Q: A leucine sits in a loop of the target, a thioredoxin family protein from Croceimicrobium, where a helical minibinder is modelled against it. These are the sequences.

Target: METLEFWYFYQDDCGICHALWPKVEQLLQNKFPHIKVQRLDARQHRELAGQHRMLAVPGLLFFVEGREHFRANGLVTMSELEAKLSPAYEAYFGDLNN

Starting binder: SRSEKIKERFKKRLEKRHERLKKKFKKEGLEDDPKALHVLFNIRFALNNAEYFFKFAPEEDYEEEPRKYEEELDEMEAQ

The two are predicted to dock like this:
Amino acid sequence: METLEFWYFYQDDCGICHALWPKVEQLLQNKFPHIKVQRLDARQHRELAGQHRMLAVPGLLFFVEGREHFRANGLVTMSELEAKLSPAYEAYFGDLNN
Amino acid sequence: SRSEKIKERFKKRLEKRHERLKKKFKKEGLEDDPKALHVLFNIRFALNNAEYFFKFAPEEDYEEEPRKYEEELDEMEAQ
């Protein structure tokens, strides 16, 4: 697993997963380009979803050094998400932004 | 086993909740509302994935995580 990794669990028939993803993607691409991003279809990764306690989608997980740092559900705002990602990102990649 | 009983009680609570909410949303004219549809969708997702949660998650999570999930459902219903 990369130093900073972000997982987005979804299903194709999840309308909120579909609506939220473009906003999450834009945030990650624009402000956190060095975070490794994985979109995970929960139907194709049922064991992994179970291991990570996924009982709902979308499920957003952020890992630092292979350890879960935080998680969020479909009610998360982009401001909250940015605030949660920024400290670790700055610690590992802060020089690359300046 | 204890874990099977916890799983079956959780699934039974969710099935009852799904039925109750489906009737409530229909009565309130919300059967096509995107937020109402998502609540019902998430209950079905949890029902479909409970087997994997109770098979692969640590046993210490078997009580706490279903309760946290139901609290998240309460938040979604309030939206």
């Amino acid at each position: 697993m990369e130093t900073l990794e972000f997982w987005y669990f979804y299903q194709d028939d999840c309308g909120i997963c579909h609506a939220l993803w473009p906003k999450v993607e834009q945030l990650l691409q624009n402000k956190f380009p060095h975070i490794k991003v994985q979109r995970l279809d929960a139907r194709q990764h049922r064991e992994l979803a179970g291991q990570h306690r996924m009982l709902a989608v979308p499920g957003l997980l952020f890992f630092v050094e292979g350890r879960e740092h935080f998680r969020a559900n479909g009610l998360v705002t982009m401001s909250e998400l940015e605030a949660k990602l920024s400290p670790a990102y700055e610690a590992y990649f802060g020089d690359l932004n300046n | 086993s204890r874990s099977e009983k916890i799983k079956e009680r959780f699934k039974k609570r969710l099935e009852k909740r799904h039925e109750r909410l489906k009737k409530k949303f229909k009565k309130e004219g919300l059967e096509d509302d995107p937020k109402a549809l998502h609540v019902l969708f998430n209950i079905r997702f949890a029902l479909n994935n409970a087997e994997y949660f109770f098979k692969f998650a640590p046993e210490e999570d078997y009580e706490e995580e279903p309760r946290k999930y139901e609290e998240e459902l309460d938040e979604m219903e309030a939206q």

What surrounds that leucine?

A: The target's Leu55 begins a hydrophobic stretch with Ala56 and Val57, flanked by polar residues such as Gln11, Arg46 and Arg53. The binder faces it mainly with its second and third helices. All structures and binding changes here are computed, not measured. Each variant carries swaps in the binder and is compared with the template, the best design so far.

Q: The binder's Ala46, in the second helix, rests against target Leu55. Is Ala46Thr favourable or unfavourable for binding?

A: Unfavourable, the prediction says. Threonine keeps that contact and hydrogen-bonds to the Leu55 backbone, but binder Phe10 loses Leu55 and binder Gln79 loses target Leu75. The branched side chain may crowd the fit.

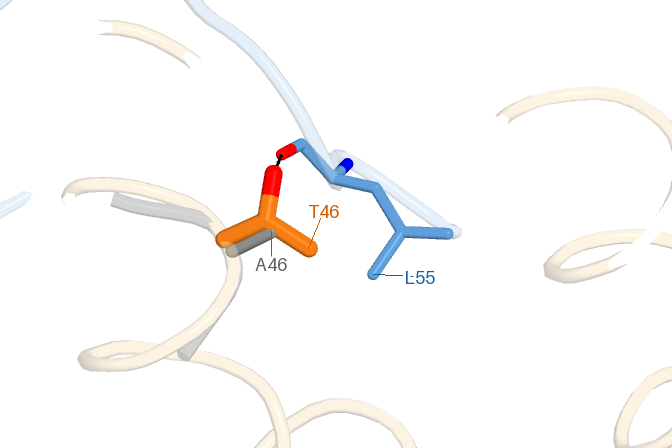
Ala46Thr beside target Leu55, with the old side chain gray, the new one orange and target residues blue. Dashes in these pictures mark polar contacts in a single prediction; the text goes by what most predictions agree on, which may be fewer bonds.

Q: Binder Phe45 covers the target's Gln11, Ala42 and Leu55 through Val57, Ala46 touches Leu55, and Glu65 forms a salt bridge with target Arg53. Does Phe45Tyr/Ala46Ile/Glu65Trp outperform the template?

A: No, it is predicted to underperform. Tyrosine hydrogen-bonds to the backbone of target Met54 but leaves Ala42. Isoleucine and tryptophan both meet Leu55, and the salt bridge is gone. Lost charge pairing or added bulk could be responsible.

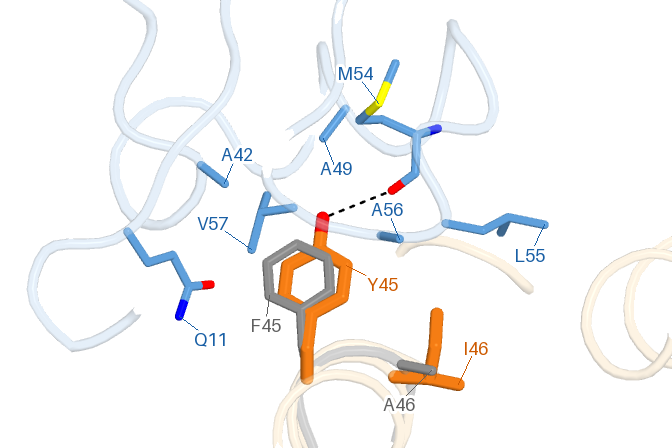
Phe45Tyr and Ala46Ile with target Gln11, Ala42 and Met54 through Val57.

Q: Binder Asn48 only grazes target Arg46, while Ala46 lies against Leu55. Does Ala46Thr/Asn48Glu make the binder stick better?

A: No, modelled binding gets worse. Glutamate forms salt bridges with the target's Arg43 and Arg46, and threonine bonds to the Leu55 backbone, but binder Phe10 again loses Leu55. The charge pairing apparently cannot offset the threonine.

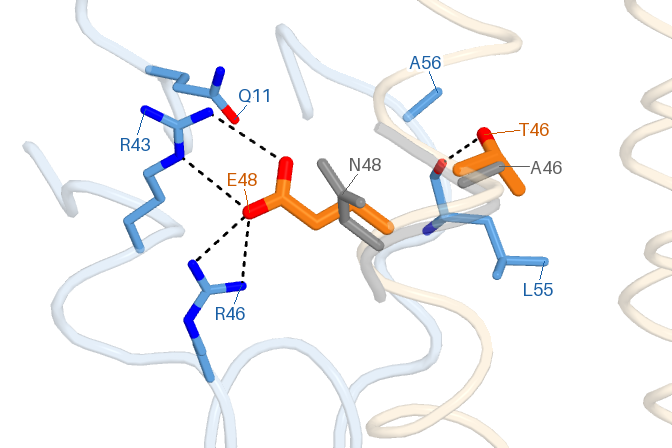
Ala46Thr/Asn48Glu with target Arg43, Arg46 and Leu55.

Q: In the third helix, binder Glu72 hardly reaches target Asn73. With Glu72Met, is binding tightened or loosened?

A: Tightened, by the look of the prediction. Methionine settles against the target's Ala56 and Asn73. A flexible, nonpolar chain probably suits the edge of the hydrophobic stretch better than a charge does. This variant becomes the template.

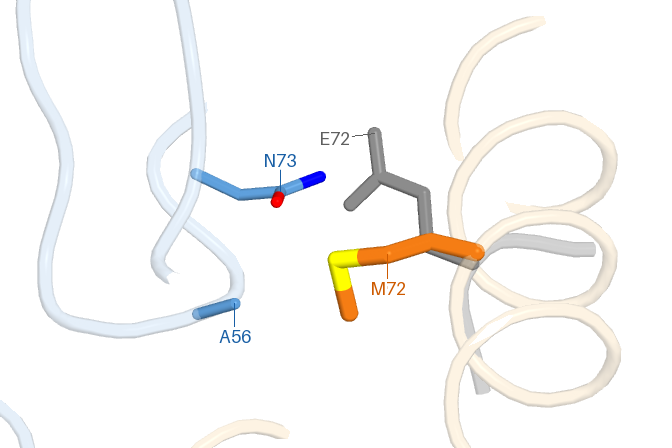
Glu72Met with target Ala56 and Asn73.

Q: Binder His38 touches target Ile16, Phe45 spans the hydrophobic stretch, and Tyr69 lies on the target's Leu55 and Ala56. Any binding benefit from His38Leu/Phe45Leu/Tyr69Lys?

A: None; it is a large predicted liability. The binder has no reliable placement, so new contacts cannot be read. Removing these rings together may strip away too much packing surface, though no one swap can be blamed.

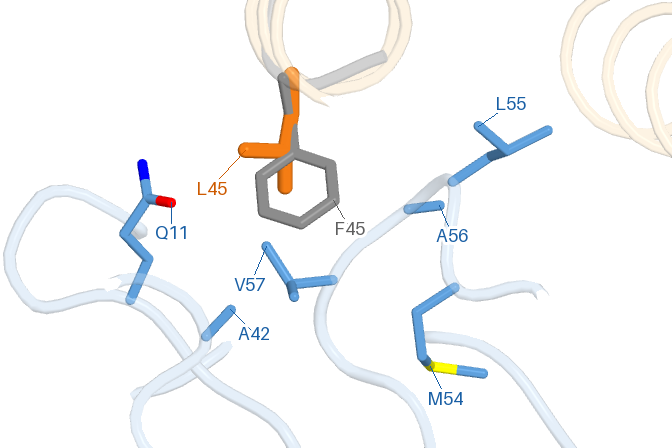
Phe45Leu, laid onto the earlier design's pose, with target Gln11, Ala42 and Met54 through Val57.

Q: Binder Phe41 sits on the target's Gln11, Asp13, Cys14 and Val57, Tyr52 on its Arg46, and Phe56 on its Glu47 and Gln51. Does Phe41His/Tyr52Asp/Phe56Tyr bring stronger binding?

A: No, computed binding weakens sharply. Histidine hydrogen-bonds to Asp13 but gives up Gln11 and Val57. Aspartate pairs with Arg46, and the new tyrosine adds target Gly50. Polar bonds seem a poor trade for broad aromatic packing here.

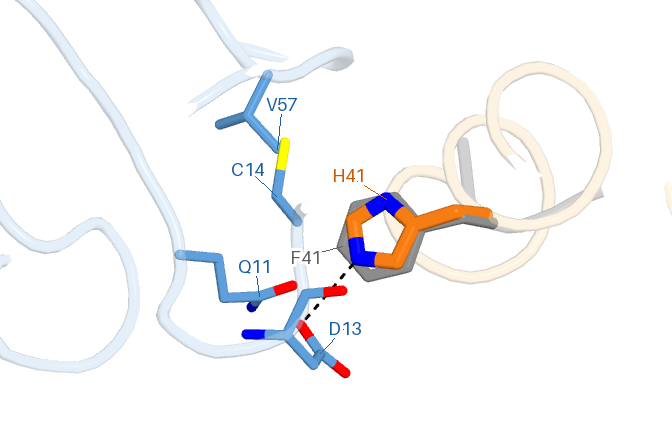
Phe41His with target Gln11, Asp13, Cys14 and Val57.

Q: In this template, binder Asn49 just brushes the target's Arg46 and Met54. Phe53 lies on target Arg53 and Leu55, and Tyr69 on Leu55 and Ala56. Is Asn49Gln/Phe53Leu/Tyr69Leu favourable?

A: Favourable in the model. Glutamine hydrogen-bonds to the Arg46 backbone and touches Leu55. Leu53 keeps the phenylalanine's partners, while Leu69 holds only Leu55. Longer reach at 49 may help, as may compact leucines around Leu55, but the credit cannot be divided. All three swaps enter the template.

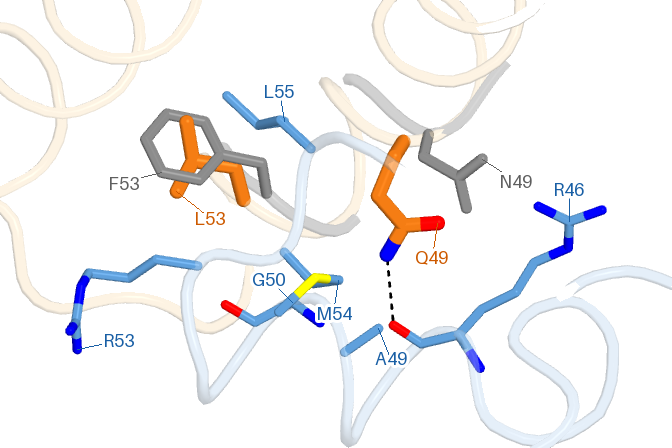
Asn49Gln and Phe53Leu with target Arg46, Gly50, Arg53, Met54 and Leu55.

Q: Binder Ala46 now only skims target Leu55, as Asn48 does target Arg46. Does Ala46Thr/Asn48Glu outperform this template?

A: No, it is expected to underperform. Threonine presses on Leu55 and bonds to its backbone, and glutamate pairs with Arg46. These look like gains, so the contacts alone do not explain the result.

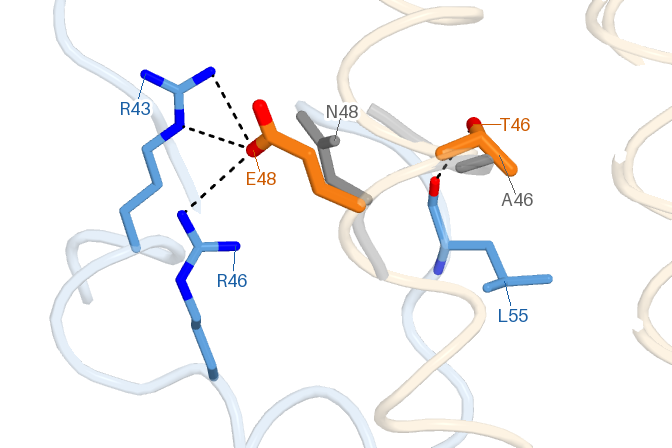
Ala46Thr/Asn48Glu with target Arg43, Arg46 and Leu55.

Q: Does Ala46Thr alone, replacing that same light touch on target Leu55, make the binder stick better?

A: No, predicted binding is far worse. The backbone bond returns and some contacts appear elsewhere, but binder Phe10, Asp61 and Glu75 lose the target's Leu55, Arg53 and Leu75, respectively. Extra bulk here seems to shift the wider interface.

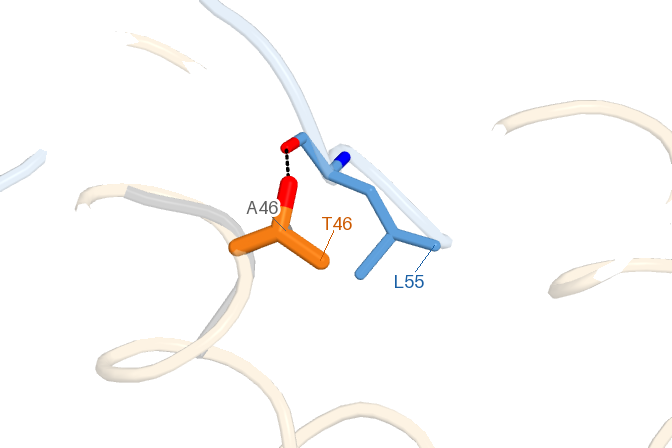
Ala46Thr beside target Leu55.

Q: Binder Phe56 lies over the target's Glu47 and Gln51, and Met76 touches its Leu75. Does Phe56His/Met76Val tighten or loosen binding?

A: It loosens it, going by the model. Histidine hydrogen-bonds to Glu47 and touches Gly50 and Gln51, and valine keeps Leu75. However, binder Gln49 loses target Leu55 and Met72 loses target Ala56. Either smaller side chain could leave the packing less snug.

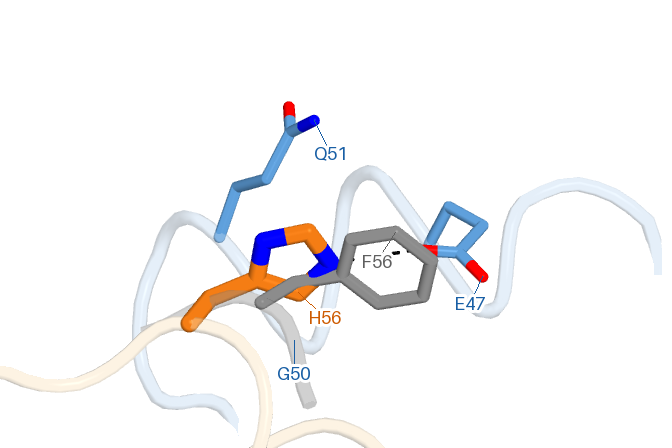
Phe56His with target Glu47, Gly50 and Gln51.

Q: Binder Phe41 and Phe45 together cover the target from Gln11 and Cys14 across to Ala42 and the hydrophobic stretch. Any benefit from Phe41Leu/Phe45His?

A: None, and the predicted cost is large. Leucine retains only the target's Asp13 and Cys14. Histidine hydrogen-bonds to Gln11 and stays on the stretch, but loses Ala42. This surface probably needs large nonpolar rings to cover it.

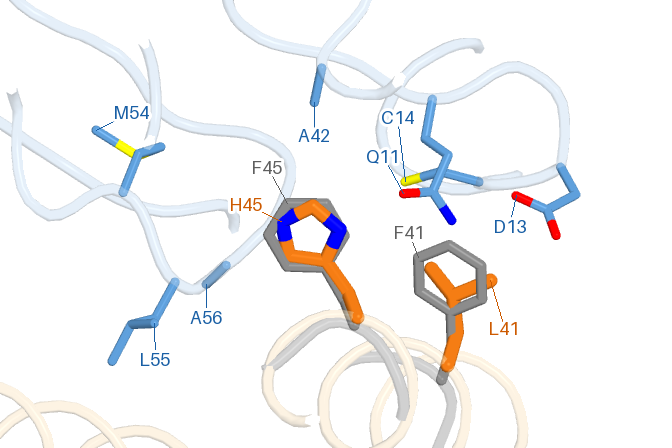
Phe41Leu/Phe45His with target Gln11, Asp13, Cys14, Ala42, Leu55 and Ala56.

Q: Binder Ser3, in the first helix, has no lasting target contact, and Asn48 scarcely meets target Arg46. Does Ser3Lys/Asn48Glu bring stronger binding?

A: Yes, stronger binding is predicted. Glu48 forms a salt bridge with Arg46, while Lys3 makes no steady contact. Binder Lys55 also pairs with target Glu47 and Phe56 reaches target Gly50, though Gln49 leaves Leu55. Glutamate is the likelier contributor, which would fit threonine being the burden in its earlier pairings, but it is not tested alone. Both swaps join the template.

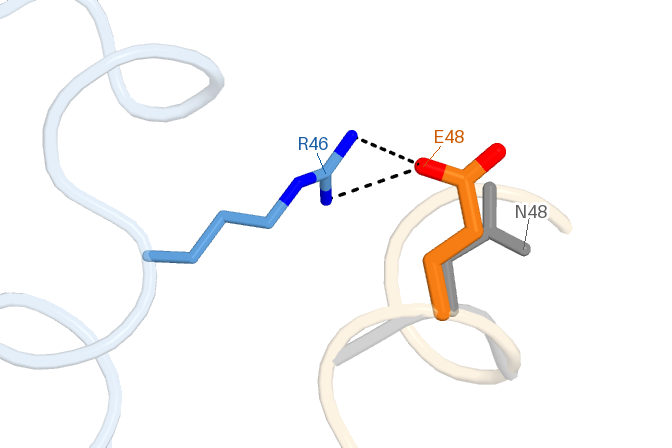
Asn48Glu with target Arg46.

Q: Binder Tyr52 lies along the target's Arg46 and Glu47. Is Tyr52Asp favourable or unfavourable?

A: Strongly unfavourable, as computed. Aspartate touches Arg46 without a salt bridge. Binder Glu48 switches to target Arg43, Gln49 loses its bond to the Arg46 backbone, and Lys55 loses Glu47. The ring plausibly supports this polar network. Both variants with aspartate here fare badly, with or without a salt bridge of its own.

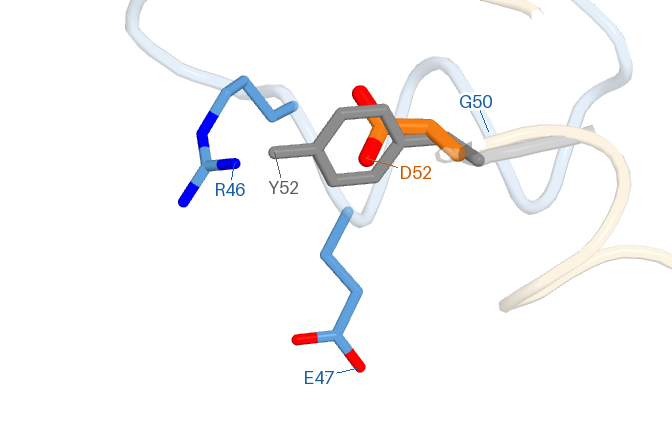
Tyr52Asp with target Arg46, Glu47 and Gly50.

Q: Binder Asp61 is only just within reach of target Arg53, Leu69 touches target Leu55, and Met72 meets target Ala56 and Asn73. Does Asp61Glu/Leu69Val/Met72Leu outperform the template?

A: No, it underperforms in the prediction. Glu61 gains a salt bridge to Arg53, but binder Glu65 loses its own. Valine keeps Leu55, while Leu72 holds Asn73 without Ala56. One bridge merely replaces another, and the shorter nonpolar chains probably fill the space less well.

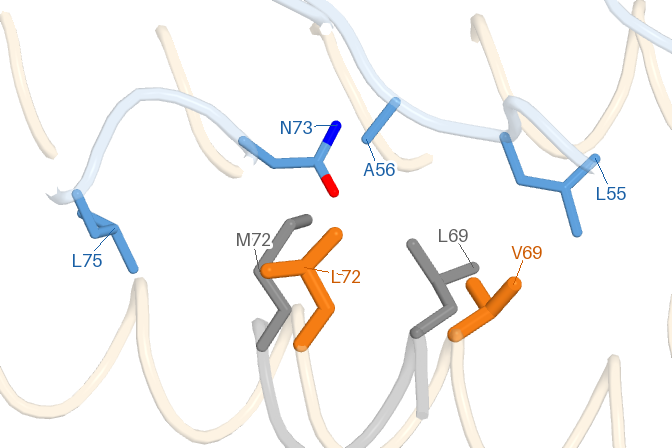
Leu69Val and Met72Leu with target Leu55, Ala56, Asn73 and Leu75.

Q: Binder Ala46 still has only slight contact with target Leu55. Does Ala46Ile make the binder stick better?

A: No, modelled binding becomes much worse. Isoleucine itself hardly touches Leu55. Binder Phe10 loses Leu55, Met72 loses target Asn73, and Lys68 comes near the like-charged target Arg53. With polar and nonpolar replacements both faring poorly, size or branching looks like the problem.

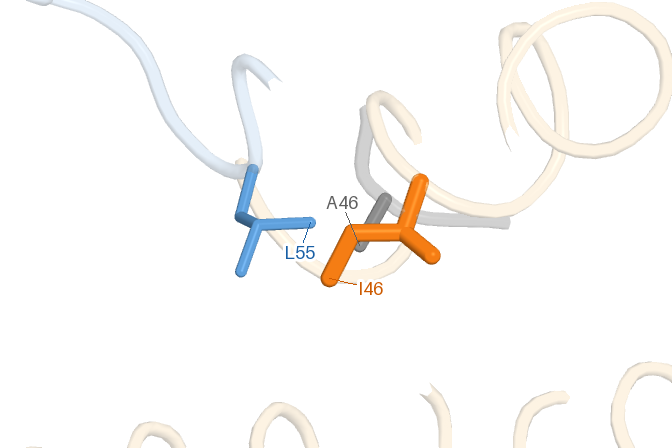
Ala46Ile beside target Leu55.

Q: Binder Gln49 hydrogen-bonds to both the backbone and side chain of target Arg46. With Gln49Ala, is binding tightened or loosened?

A: Loosened, the model suggests. Alanine touches target Leu55 but cannot make those bonds. Binder Tyr52 and Lys55 also lose target Glu47, and Phe56 loses target Gly50. Glutamine seems to hold this part of the helix against the target.

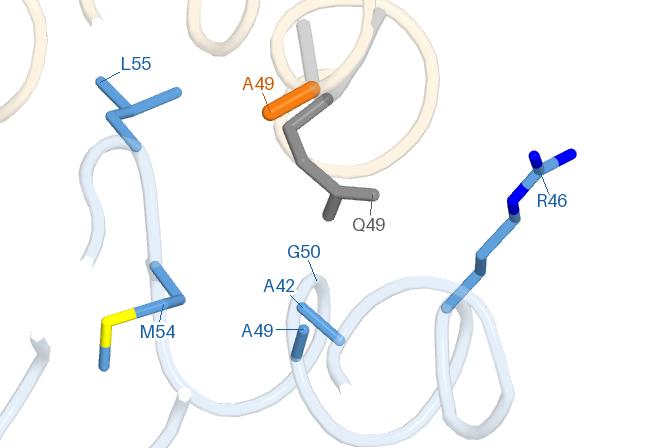
Gln49Ala with target Ala42, Arg46, Gly50, Met54 and Leu55.

Q: Binder Leu53 rests on the target's Arg53 and Leu55, and Phe56 on its Glu47, Gly50 and Gln51. Any binding benefit from Leu53Lys/Phe56Ile?

A: None; the prediction is far worse, with no dependable binding arrangement to inspect. Lysine would put positive charge near Arg53, and isoleucine would remove a flat ring from the target's helix. Either could be responsible.

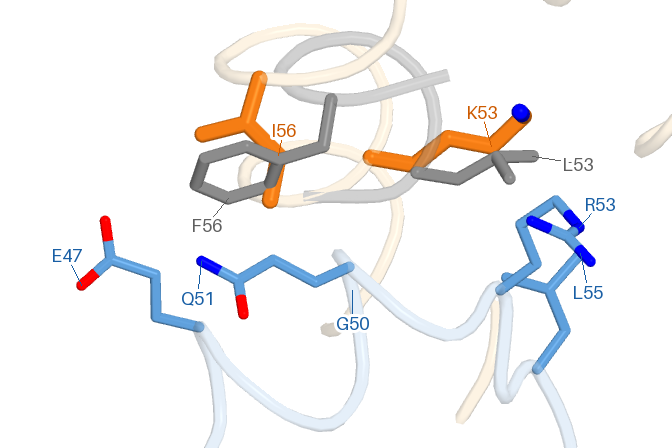
Leu53Lys/Phe56Ile with target Glu47, Gly50, Gln51, Arg53 and Leu55.

Q: Which design is best overall?

A: The template carrying Ser3Lys/Asn48Glu/Asn49Gln/Phe53Leu/Tyr69Leu/Glu72Met. It is predicted to bind far better than the start, and its interface is modelled with confidence.

Final binder: SRKEKIKERFKKRLEKRHERLKKKFKKEGLEDDPKALHVLFNIRFALEQAEYLFKFAPEEDYEEEPRKLEEMLDEMEAQ

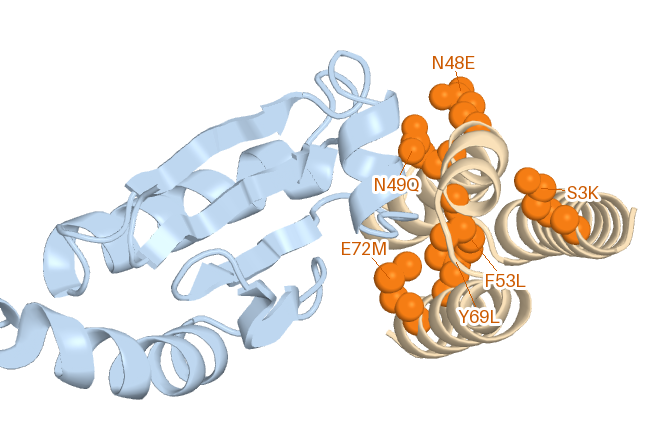
The whole final complex, with the target pale blue, the binder pale orange and side chains that differ from the start as orange spheres.

Q: What does this target want from a binder?

A: The predictions favour nonpolar cover over the target's Leu55 through Val57 and the nearby Cys14. The binder supplies it with phenylalanines at 41 and 45, leucines at 53 and 69, and a long methionine at 72, with a small alanine at 46. At the target's Arg46 and Glu47, they favour Gln49 for hydrogen bonds, Glu48 and Lys55 for complementary charge, and rings at 52 and 56 for packing, while binder Glu65 pairs with target Arg53. Support is most direct for Ala46, Gln49, Tyr52 and Met72, where single swaps isolate the effect.

The predictions disfavour branched side chains at binder position 46, aspartate at 52 and, less certainly, smaller or more polar replacements for the phenylalanines at 41, 45 and 56. A new hydrogen bond or salt bridge seldom appears to pay when it costs the packing around it.